# Shaping a nanobody against a zinc-binding alcohol dehydrogenase

The target, a zinc-binding alcohol dehydrogenase from the Terrabacteria group (possibly a single domain): MAIFGQGVMGLAVTQLARLNGATVIAVDTMPRRLALVQELGAEYTLDANAFDAAQAIKALTNHRGADVSIEITGAYNALQSAVRAAAYNSRVVVAGFFQGDGRGVFLGEEFHHNRIQIIASQISGSAPRLAYRWDRLRLNQTIMQLQAQGRLKLTCLISHTFEAQQAAQALRLLDEHTADVVQVVLEF

The starting nanobody: QVQLVETGGGLVQAGGSLRLSCAASGSTFSIKLMGWFRQAPGKEREFVATIYRNGDLTYYADSVKGRFTISRDNGKNMVYLQMHSLKPEDTAIYYCAAQRGIMTVEEEYYDYWGQGTQVTVSS

Predicted complex (target, then binder):
């Protein structure tokens, strides 16, 4: 499984993928985030500024490609890499939000030749095909149980904590030092 | 503990060729990347090339692409840098480096370093 984007969501998805028995290849441009996701169980961590991510994923999978690609960044170049990295007849699950034109996404290449599926993943509720067994309450209880058991680690994703009165400092950190940030928390 | 020893440095004329070798010893099982950095006089150390130890994934700095080839021995403990079409700007101390962690070119994520070998390219 290839996971593009190692913010808070990608770090959580990596842990859940490992609990389901997947080998995770984690991709980001920020080495600090790659260090965190490695400690959380990613088998491979790739700096997309150093490596062509799709080429590297194919090399790491004996040229087969990823059985599932998950795109979380909302960047069209990362979506293109996720499509290029996917194995034949495999899916790309898009959890990121895209703005503007889809320039740099080439549907006449690996998308077409490898019969790739691009599937939207929306935050609202359970996926329709799982709703017969899973509701929001069961999902929330399962996540809380995994955290209580130490099988899902969420507190280590908090990179910075501020008092609510320091909100301007927190916003400055997000603006000026983005590479050092994973999750900022305000305490009230 | 991992120890890295470079060999093969020396003096060569511009347009010439040189082959560097790096021998890794000790607890080498956990190494994912082995590669080369270089430091010219008065400059910061810079990335040259790296190879994934258990696969044929390689990466090169733009300044050496097409002229340098990184390779490994079947035994997984030797890494080679074959340098062709050498230029005076390739003059540097060349360091072998290894990492157990992130597949990146950032030097702070390389855990093990050799002592370096001098390469001098005369015009």
């Amino acid at each position: 499984m290839a996971i593009f984007g190692q913010g808070v969501m990608g770090l959580a998805v990596t842990q859940l993928a490992r609990l389901n028995g997947a080998t995770v290849i984690a991709v980001d441009t920020m080495p600090r985030r790659l260090a965190l996701v490695q400690e959380l169980g990613a088998e491979y961590t790739l700096d997309a500024n150093a490596f062509d991510a799709a080429q590297a994923i194919k090399a790491l999978t004996n040229h087969r490609g990823a059985d599932v690609s998950i795109e979380i960044t909302g960047a069209y170049n990362a979506l293109q890499s996720a499509v290029r990295a996917a194995a034949y007849n495999s899916r790309v699950v898009v959890a990121g939000f895209f703005q503007g034109d889809g320039r740099g996404v080439f549907l006449g290449e690996e998308f077409h030749h490898n019969r790739i599926q691009i599937i939207a993943s929306q935050i609202s509720g359970s996926a329709p095909r799982l709703a017969y067994r899973w509701d929001r309450l069961r999902l929330n209880q399962t996540i809380m149980q995994l955290q209580a058991q130490g099988r899902l680690k969420l507190t280590c994703l908090i990179s910075h904590t501020f008092e609510a009165q320091q909100a301007a400092q927190a916003l400055r950190l997000l603006d000026e030092h983005t590479a050092d940030v994973v999750q900022v928390v305000l305490e009230f | 503990q991992v120890q890295l020893v470079e060999t093969g440095g020396g003096l060569v004329q511009a347009g010439g060729s040189l082959r560097l070798s790096c021998a890794a010893s000790g607890s080498t099982f956990s190494i994912k990347l082995m590669g080369w950095f270089r430091q010219a006089p008065g400059k910061e150390r810079e990335f040259v090339a790296t190879i994934y130890r258990n696969g044929d994934l390689t990466y090169y700095a733009d300044s050496v692409k097409g002229r340098f080839t990184i390779s490994r021995d079947n035994g997984k403990n030797m890494v080679y840098l074959q340098m062709h079409s050498l230029k005076p700007e390739d003059t540097a101390i060349y360091y072998c480096a290894a990492q157990r962690g992130i597949m990146t070119v950032e030097e702070e994520y390389y855990d093990y370093w050799g002592q370096g070998t001098q390469v001098t390219v005369s015009s």

The site spans target helices carrying P31, L34, A35, A56 and L60, a strand from Y44 to D47, and a loop bearing A50 and F51. Residues are numbered sequentially along each chain, not by an antibody scheme.

All structures and binding effects here are computed predictions, not laboratory measurements. Each design mutates the template, meaning the best binder so far.

## Design 1

Q: Does the binder with Y52→G, L57→Y and M103→L hold the target more tightly than the template?

A: No, predicted binding is far weaker. In the template, Y52 rests on target L60, L57 on target F51, A56 and A59, and M103 pairs with the target strand. The variant cannot be placed reliably, so its contacts cannot show which mutation matters.

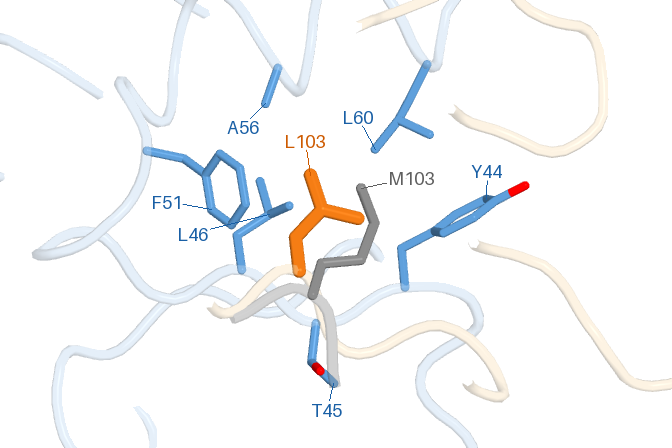
M103→L near target T45, L46 and L60, with the old side chain gray, the new one orange and target residues blue. Each close-up shows one of several predicted models, with close polar atoms joined by dashes; the discussion ignores those that don't recur across predictions.

## Design 2

Q: How does D56→E stack up against the template?

A: Ahead of it, by prediction. In CDR2, D56 has no stable partner, whereas glutamate hydrogen-bonds to target H63. Its extra methylene may supply the reach, though that bond does not persist in later models. E56 joins the template.

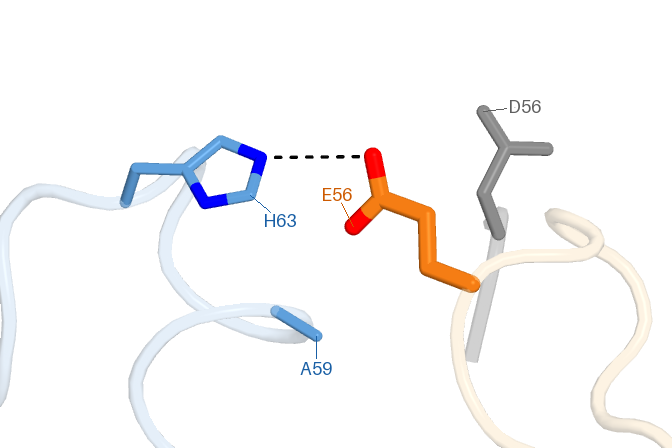
D56→E beside target A59 and H63.

## Design 3

Q: What does Y59→T do to binding?

A: It enhances predicted binding. The CDR2 tyrosine only leans on target A50. Threonine keeps that contact, touches target F51 and hydrogen-bonds to the A50 backbone. Binder T50 also meets F51, while L57 leaves target A59. A short hydroxyl-bearing side chain seems to suit this loop, and T59 is carried forward.

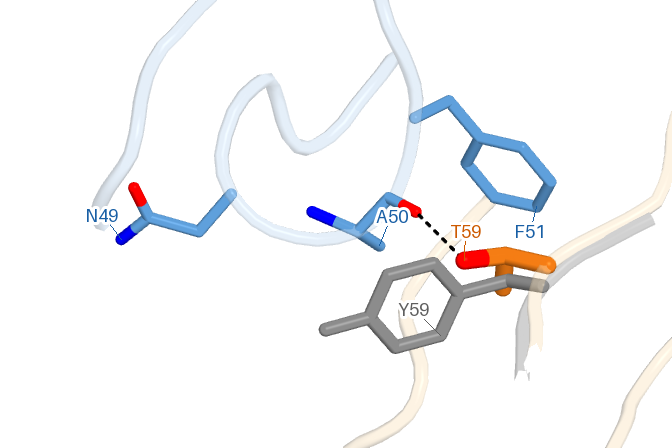
Y59→T beside target N49, A50 and F51.

## Design 4

Q: Do L33→M, T59→W and V105→M give tighter binding?

A: No, modelled binding is much weaker. The methionines keep their predecessors' partners, target F51 and A50 respectively. W59 touches F51 but loses A50 and its hydrogen bond, and binder L57 shifts off F51. Crowding is plausible, but no mutation is isolated.

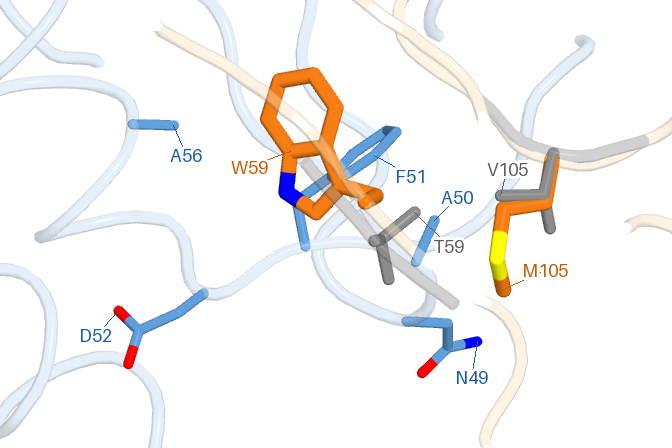
T59→W and V105→M near target A50, F51 and A56.

## Design 5

Q: Where does the K32→I, L33→Q and M103→G variant stand?

A: Far behind the template in the prediction. In CDR1, I32 loses lysine's hydrogen bond to the target E43 backbone, and polar Q33 only grazes target F51, where leucine sat firmly. G103 keeps the backbone pairing with target D47 but gives up T45 and L46. New bonds from binder Y52 and I102 to T45 apparently cannot compensate.

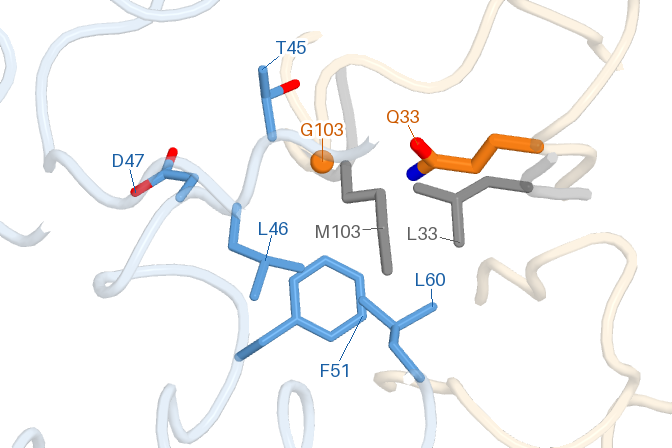
M103→G and L33→Q near target T45, L46, D47 and F51.

## Design 6

Q: What effect do Y52→R, T59→G and G101→L have?

A: They severely impair predicted binding. The original residues contact target L60, the A50–F51 loop and Q38 respectively. No dependable bound arrangement emerges for the variant, leaving the cause open.

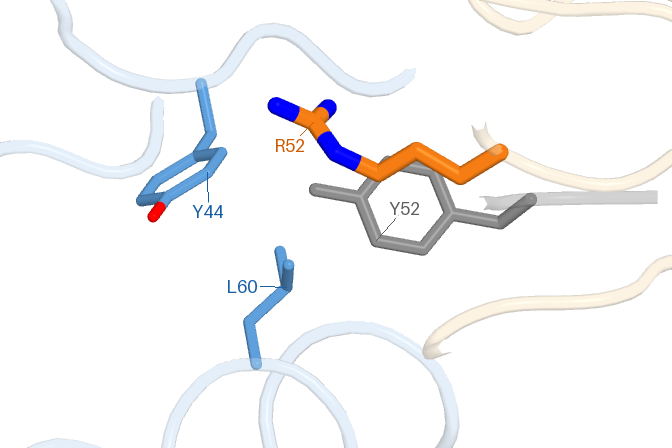
Y52→R near target Y44 and L60.

## Design 7

Q: Does N54→K tighten binding?

A: No, computed binding is essentially unchanged. N54 in CDR2 merely brushes target A59, and lysine finds no lasting partner, suggesting a peripheral position. Binder K32 gains contact with target Y44, but the template stays.

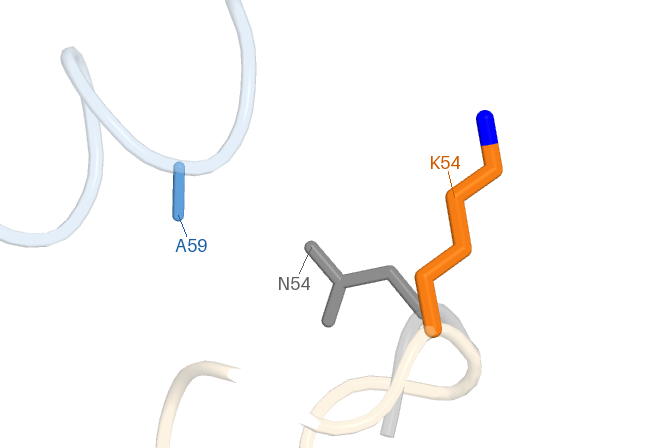
N54→K near target A59.

## Design 8

Q: How does T104→V compare with the template?

A: It is predicted to fall behind. This CDR3 threonine hydrogen-bonds to target D47. Valine has a similar shape, still touches D47 and adds target P31, but lacks the hydroxyl. Binder E106 also ends up near the like-charged D47. The aspartate probably needs a polar partner.

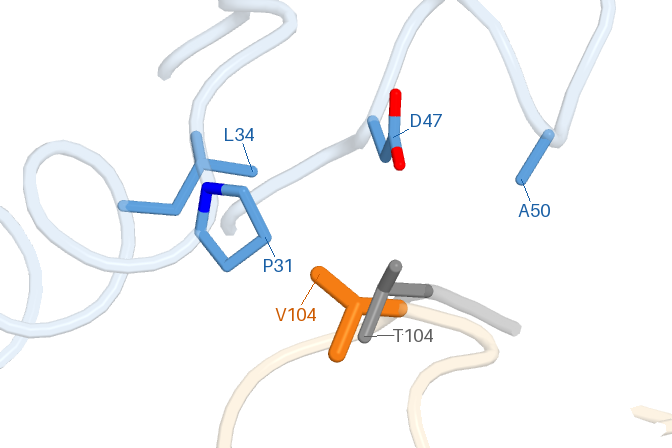
T104→V among target P31, L34, D47 and A50.

## Design 9

Q: What do R53→W, N54→K and I102→V do to binding?

A: Together they enhance it in the model. Positions 53 and 54 make no firm target contact before or after. In CDR3, V102 keeps isoleucine's contacts with target L34 and A35 and adds P31. Binder K32 gains target Y44, while G101 loses its bond to target Q38. Valine may fit the helix better, but the credit cannot be divided. All three mutations enter the template.

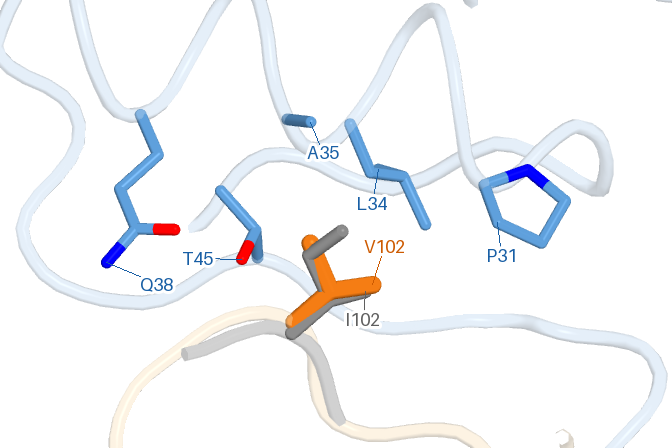
I102→V against target P31, L34 and A35.

## Design 10

Q: Is binding tighter with W53→R, E56→D and T59→Y?

A: No, it is predicted to be weaker. Position 53 stays out of contact, and D56 skims target A59 and H63, where E56 now has no stable partner. Y59 touches target A50 and F51 but lacks threonine's backbone hydrogen bond. That fits design 3, although the other reversions may contribute.

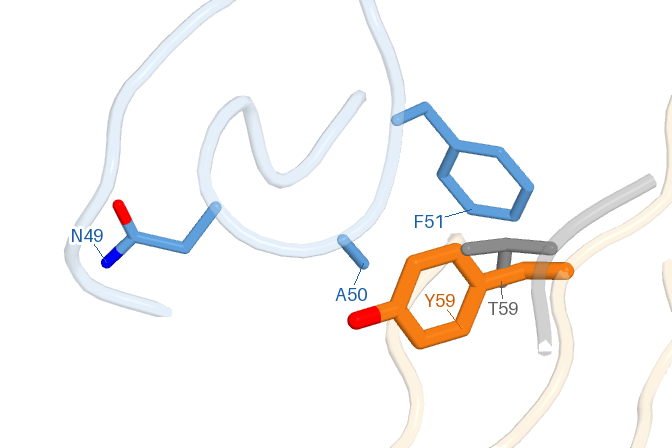
T59→Y beside target N49, A50 and F51.

## Design 11

Q: How does L33→I measure up?

A: Far behind the template, as modelled. Leucine lies against target F51, but its isomer makes no lasting target contact. Binder M103 also loses target L60, while Y109 gains a bond to the target R32 backbone. Branching nearer the backbone probably keeps isoleucine from the ring, so hydrophobicity alone seems insufficient.

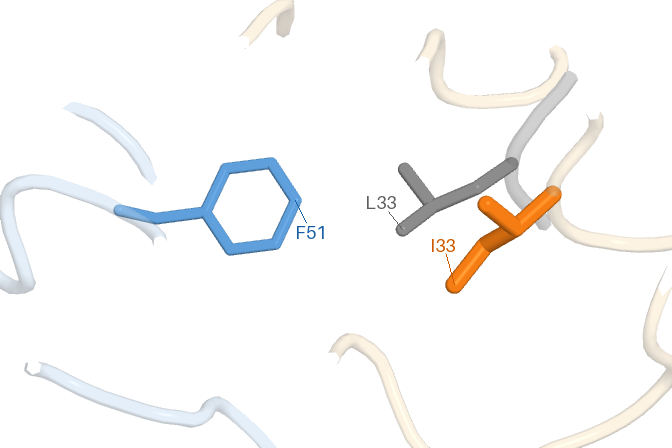
L33→I near target F51.

## Design 12

Q: What does L57→F do to binding?

A: It leaves predicted binding about the same. This CDR2 leucine contacts target F51, Q55 and A56. Phenylalanine trades Q55 for A59 and L60, while binder M103 loses L60. The gains and losses may cancel, and the template keeps leucine.

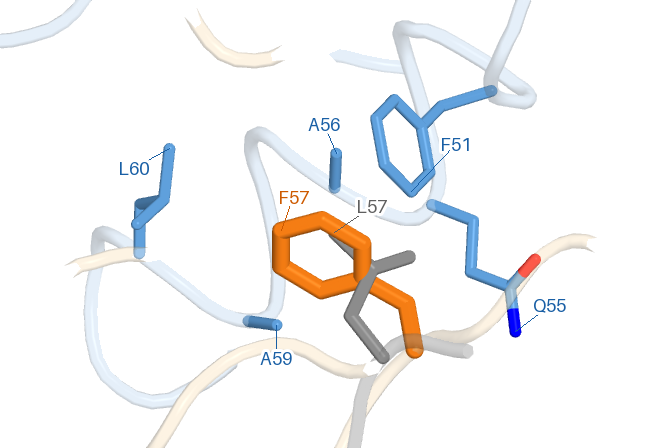
L57→F among target F51, Q55, A56, A59 and L60.

## Design 13

Q: Do L33→I, Y52→E and T104→I strengthen binding?

A: No, the prediction is far weaker, with no trustworthy placement to inspect. L33→I is already costly alone. The others put a charge where tyrosine meets target L60 and remove the hydroxyl serving target D47, but their shares are unknown.

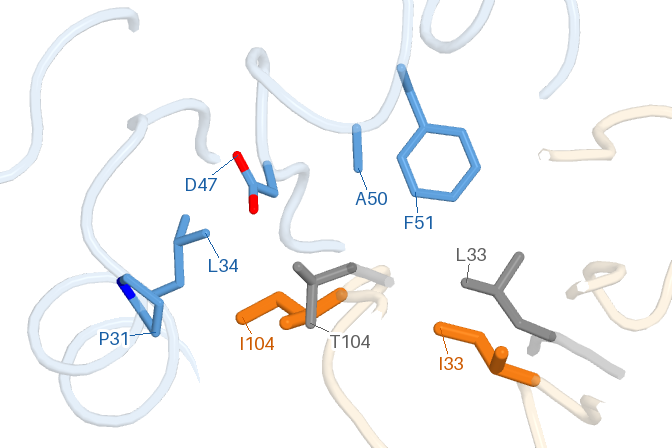
T104→I and L33→I near target P31, D47 and F51.

## Design 14

Q: How does T50→D fare against the template?

A: It trails far behind in predicted binding. This CDR2 threonine sits against target F51, which aspartate hardly reaches. Binder T59 loses its nonpolar contacts with target A50 and F51, and M103 loses target L60, though G101 regains target Q38. A charge beside this hydrophobic patch is probably costly to bury.

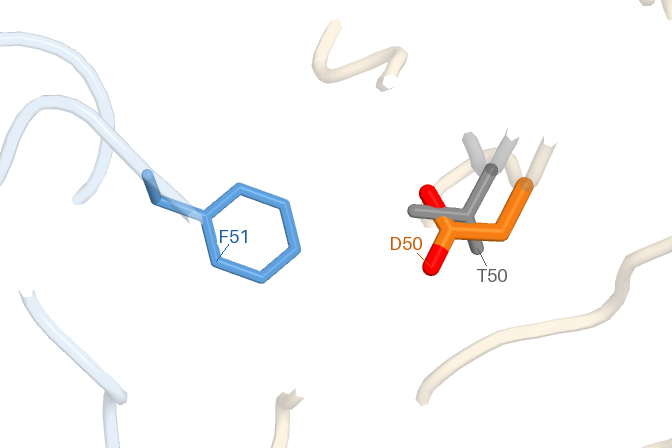
T50→D beside target F51.

## Design 15

Q: What effect does Y109→M have?

A: It impairs modelled binding. Both side chains touch target P31 from CDR3, so the contacts do not explain the loss. A flat aromatic ring may simply cover proline better than a flexible chain.

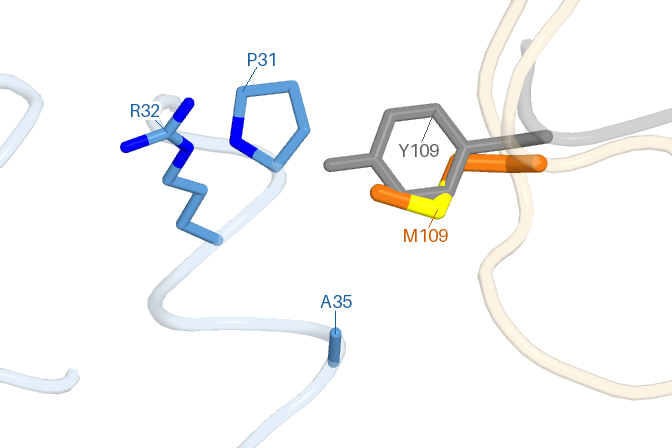
Y109→M near target P31, R32 and A35.

## Design 16

Q: Does the Y52→F, T58→S and T104→L variant bind more tightly?

A: No, it is expected to bind far more weakly. F52 keeps target L60 and adds F51 and A56, while S58 loses threonine's faint touch on F51. L104 adds target P31 and L34 but cannot hydrogen-bond to D47, and binder M103 loses its backbone bond to D47 too. This echoes design 8, without isolating position 104.

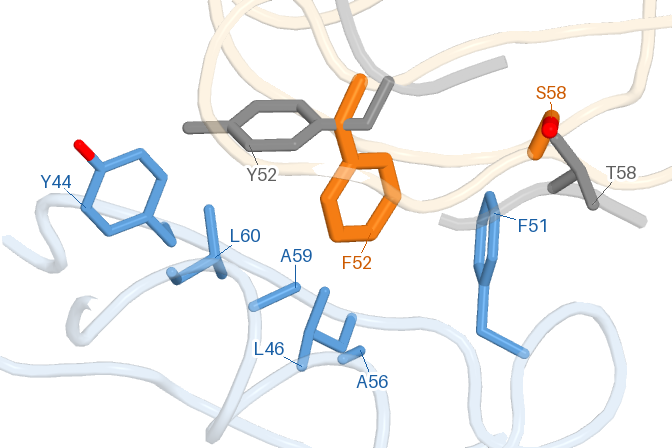
Y52→F and T58→S near target F51, A56 and L60.

## Design 17

Q: How does E56→D stack up against the template?

A: Roughly level, by prediction. Neither acid holds a stable target contact here, so glutamate's earlier advantage seems to depend on context. This also points toward W53→R or T59→Y as the source of the loss in design 10. E56 stays.

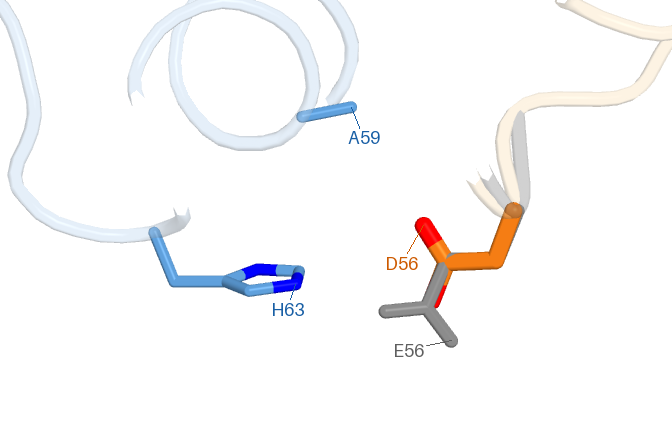
E56→D near target A59 and H63.

## The best design and what the target wants

Design 9 is the best overall, carrying R53→W, N54→K, D56→E, Y59→T and I102→V. Its interface is modelled confidently, and its predicted binding is far better than the starting nanobody's.

Final sequence: QVQLVETGGGLVQAGGSLRLSCAASGSTFSIKLMGWFRQAPGKEREFVATIYWKGELTTYADSVKGRFTISRDNGKNMVYLQMHSLKPEDTAIYYCAAQRGVMTVEEEYYDYWGQGTQVTVSS

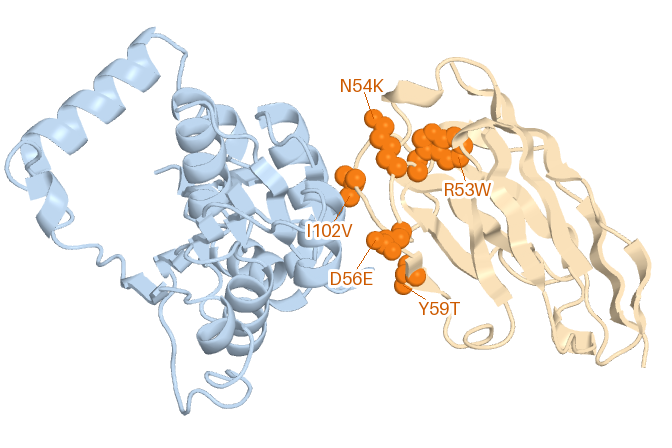
The final complex, with the target pale blue, the binder pale orange and side chains that differ from the start as orange spheres.

The predictions favor close, uncharged contacts around target F51: leucine at binder position 33, threonine at 50, leucine or phenylalanine at 57, and threonine at 59 to bond with the target A50 backbone.

Along the target strand, they favor keeping binder M103 paired with T45 and D47, and the hydroxyl of binder T104 facing D47. Binder V102 and aromatic Y109 cover the helix around target P31. The best design also retains K32, Y52 and V105 against target E43, L60 and A50 respectively, though none is tested alone. Binder positions 54 and 56 look more tolerant.

The predictions disfavor isoleucine at binder position 33, aspartate at 50, bulky aromatics at 59, purely hydrophobic side chains at 104 and methionine at 109.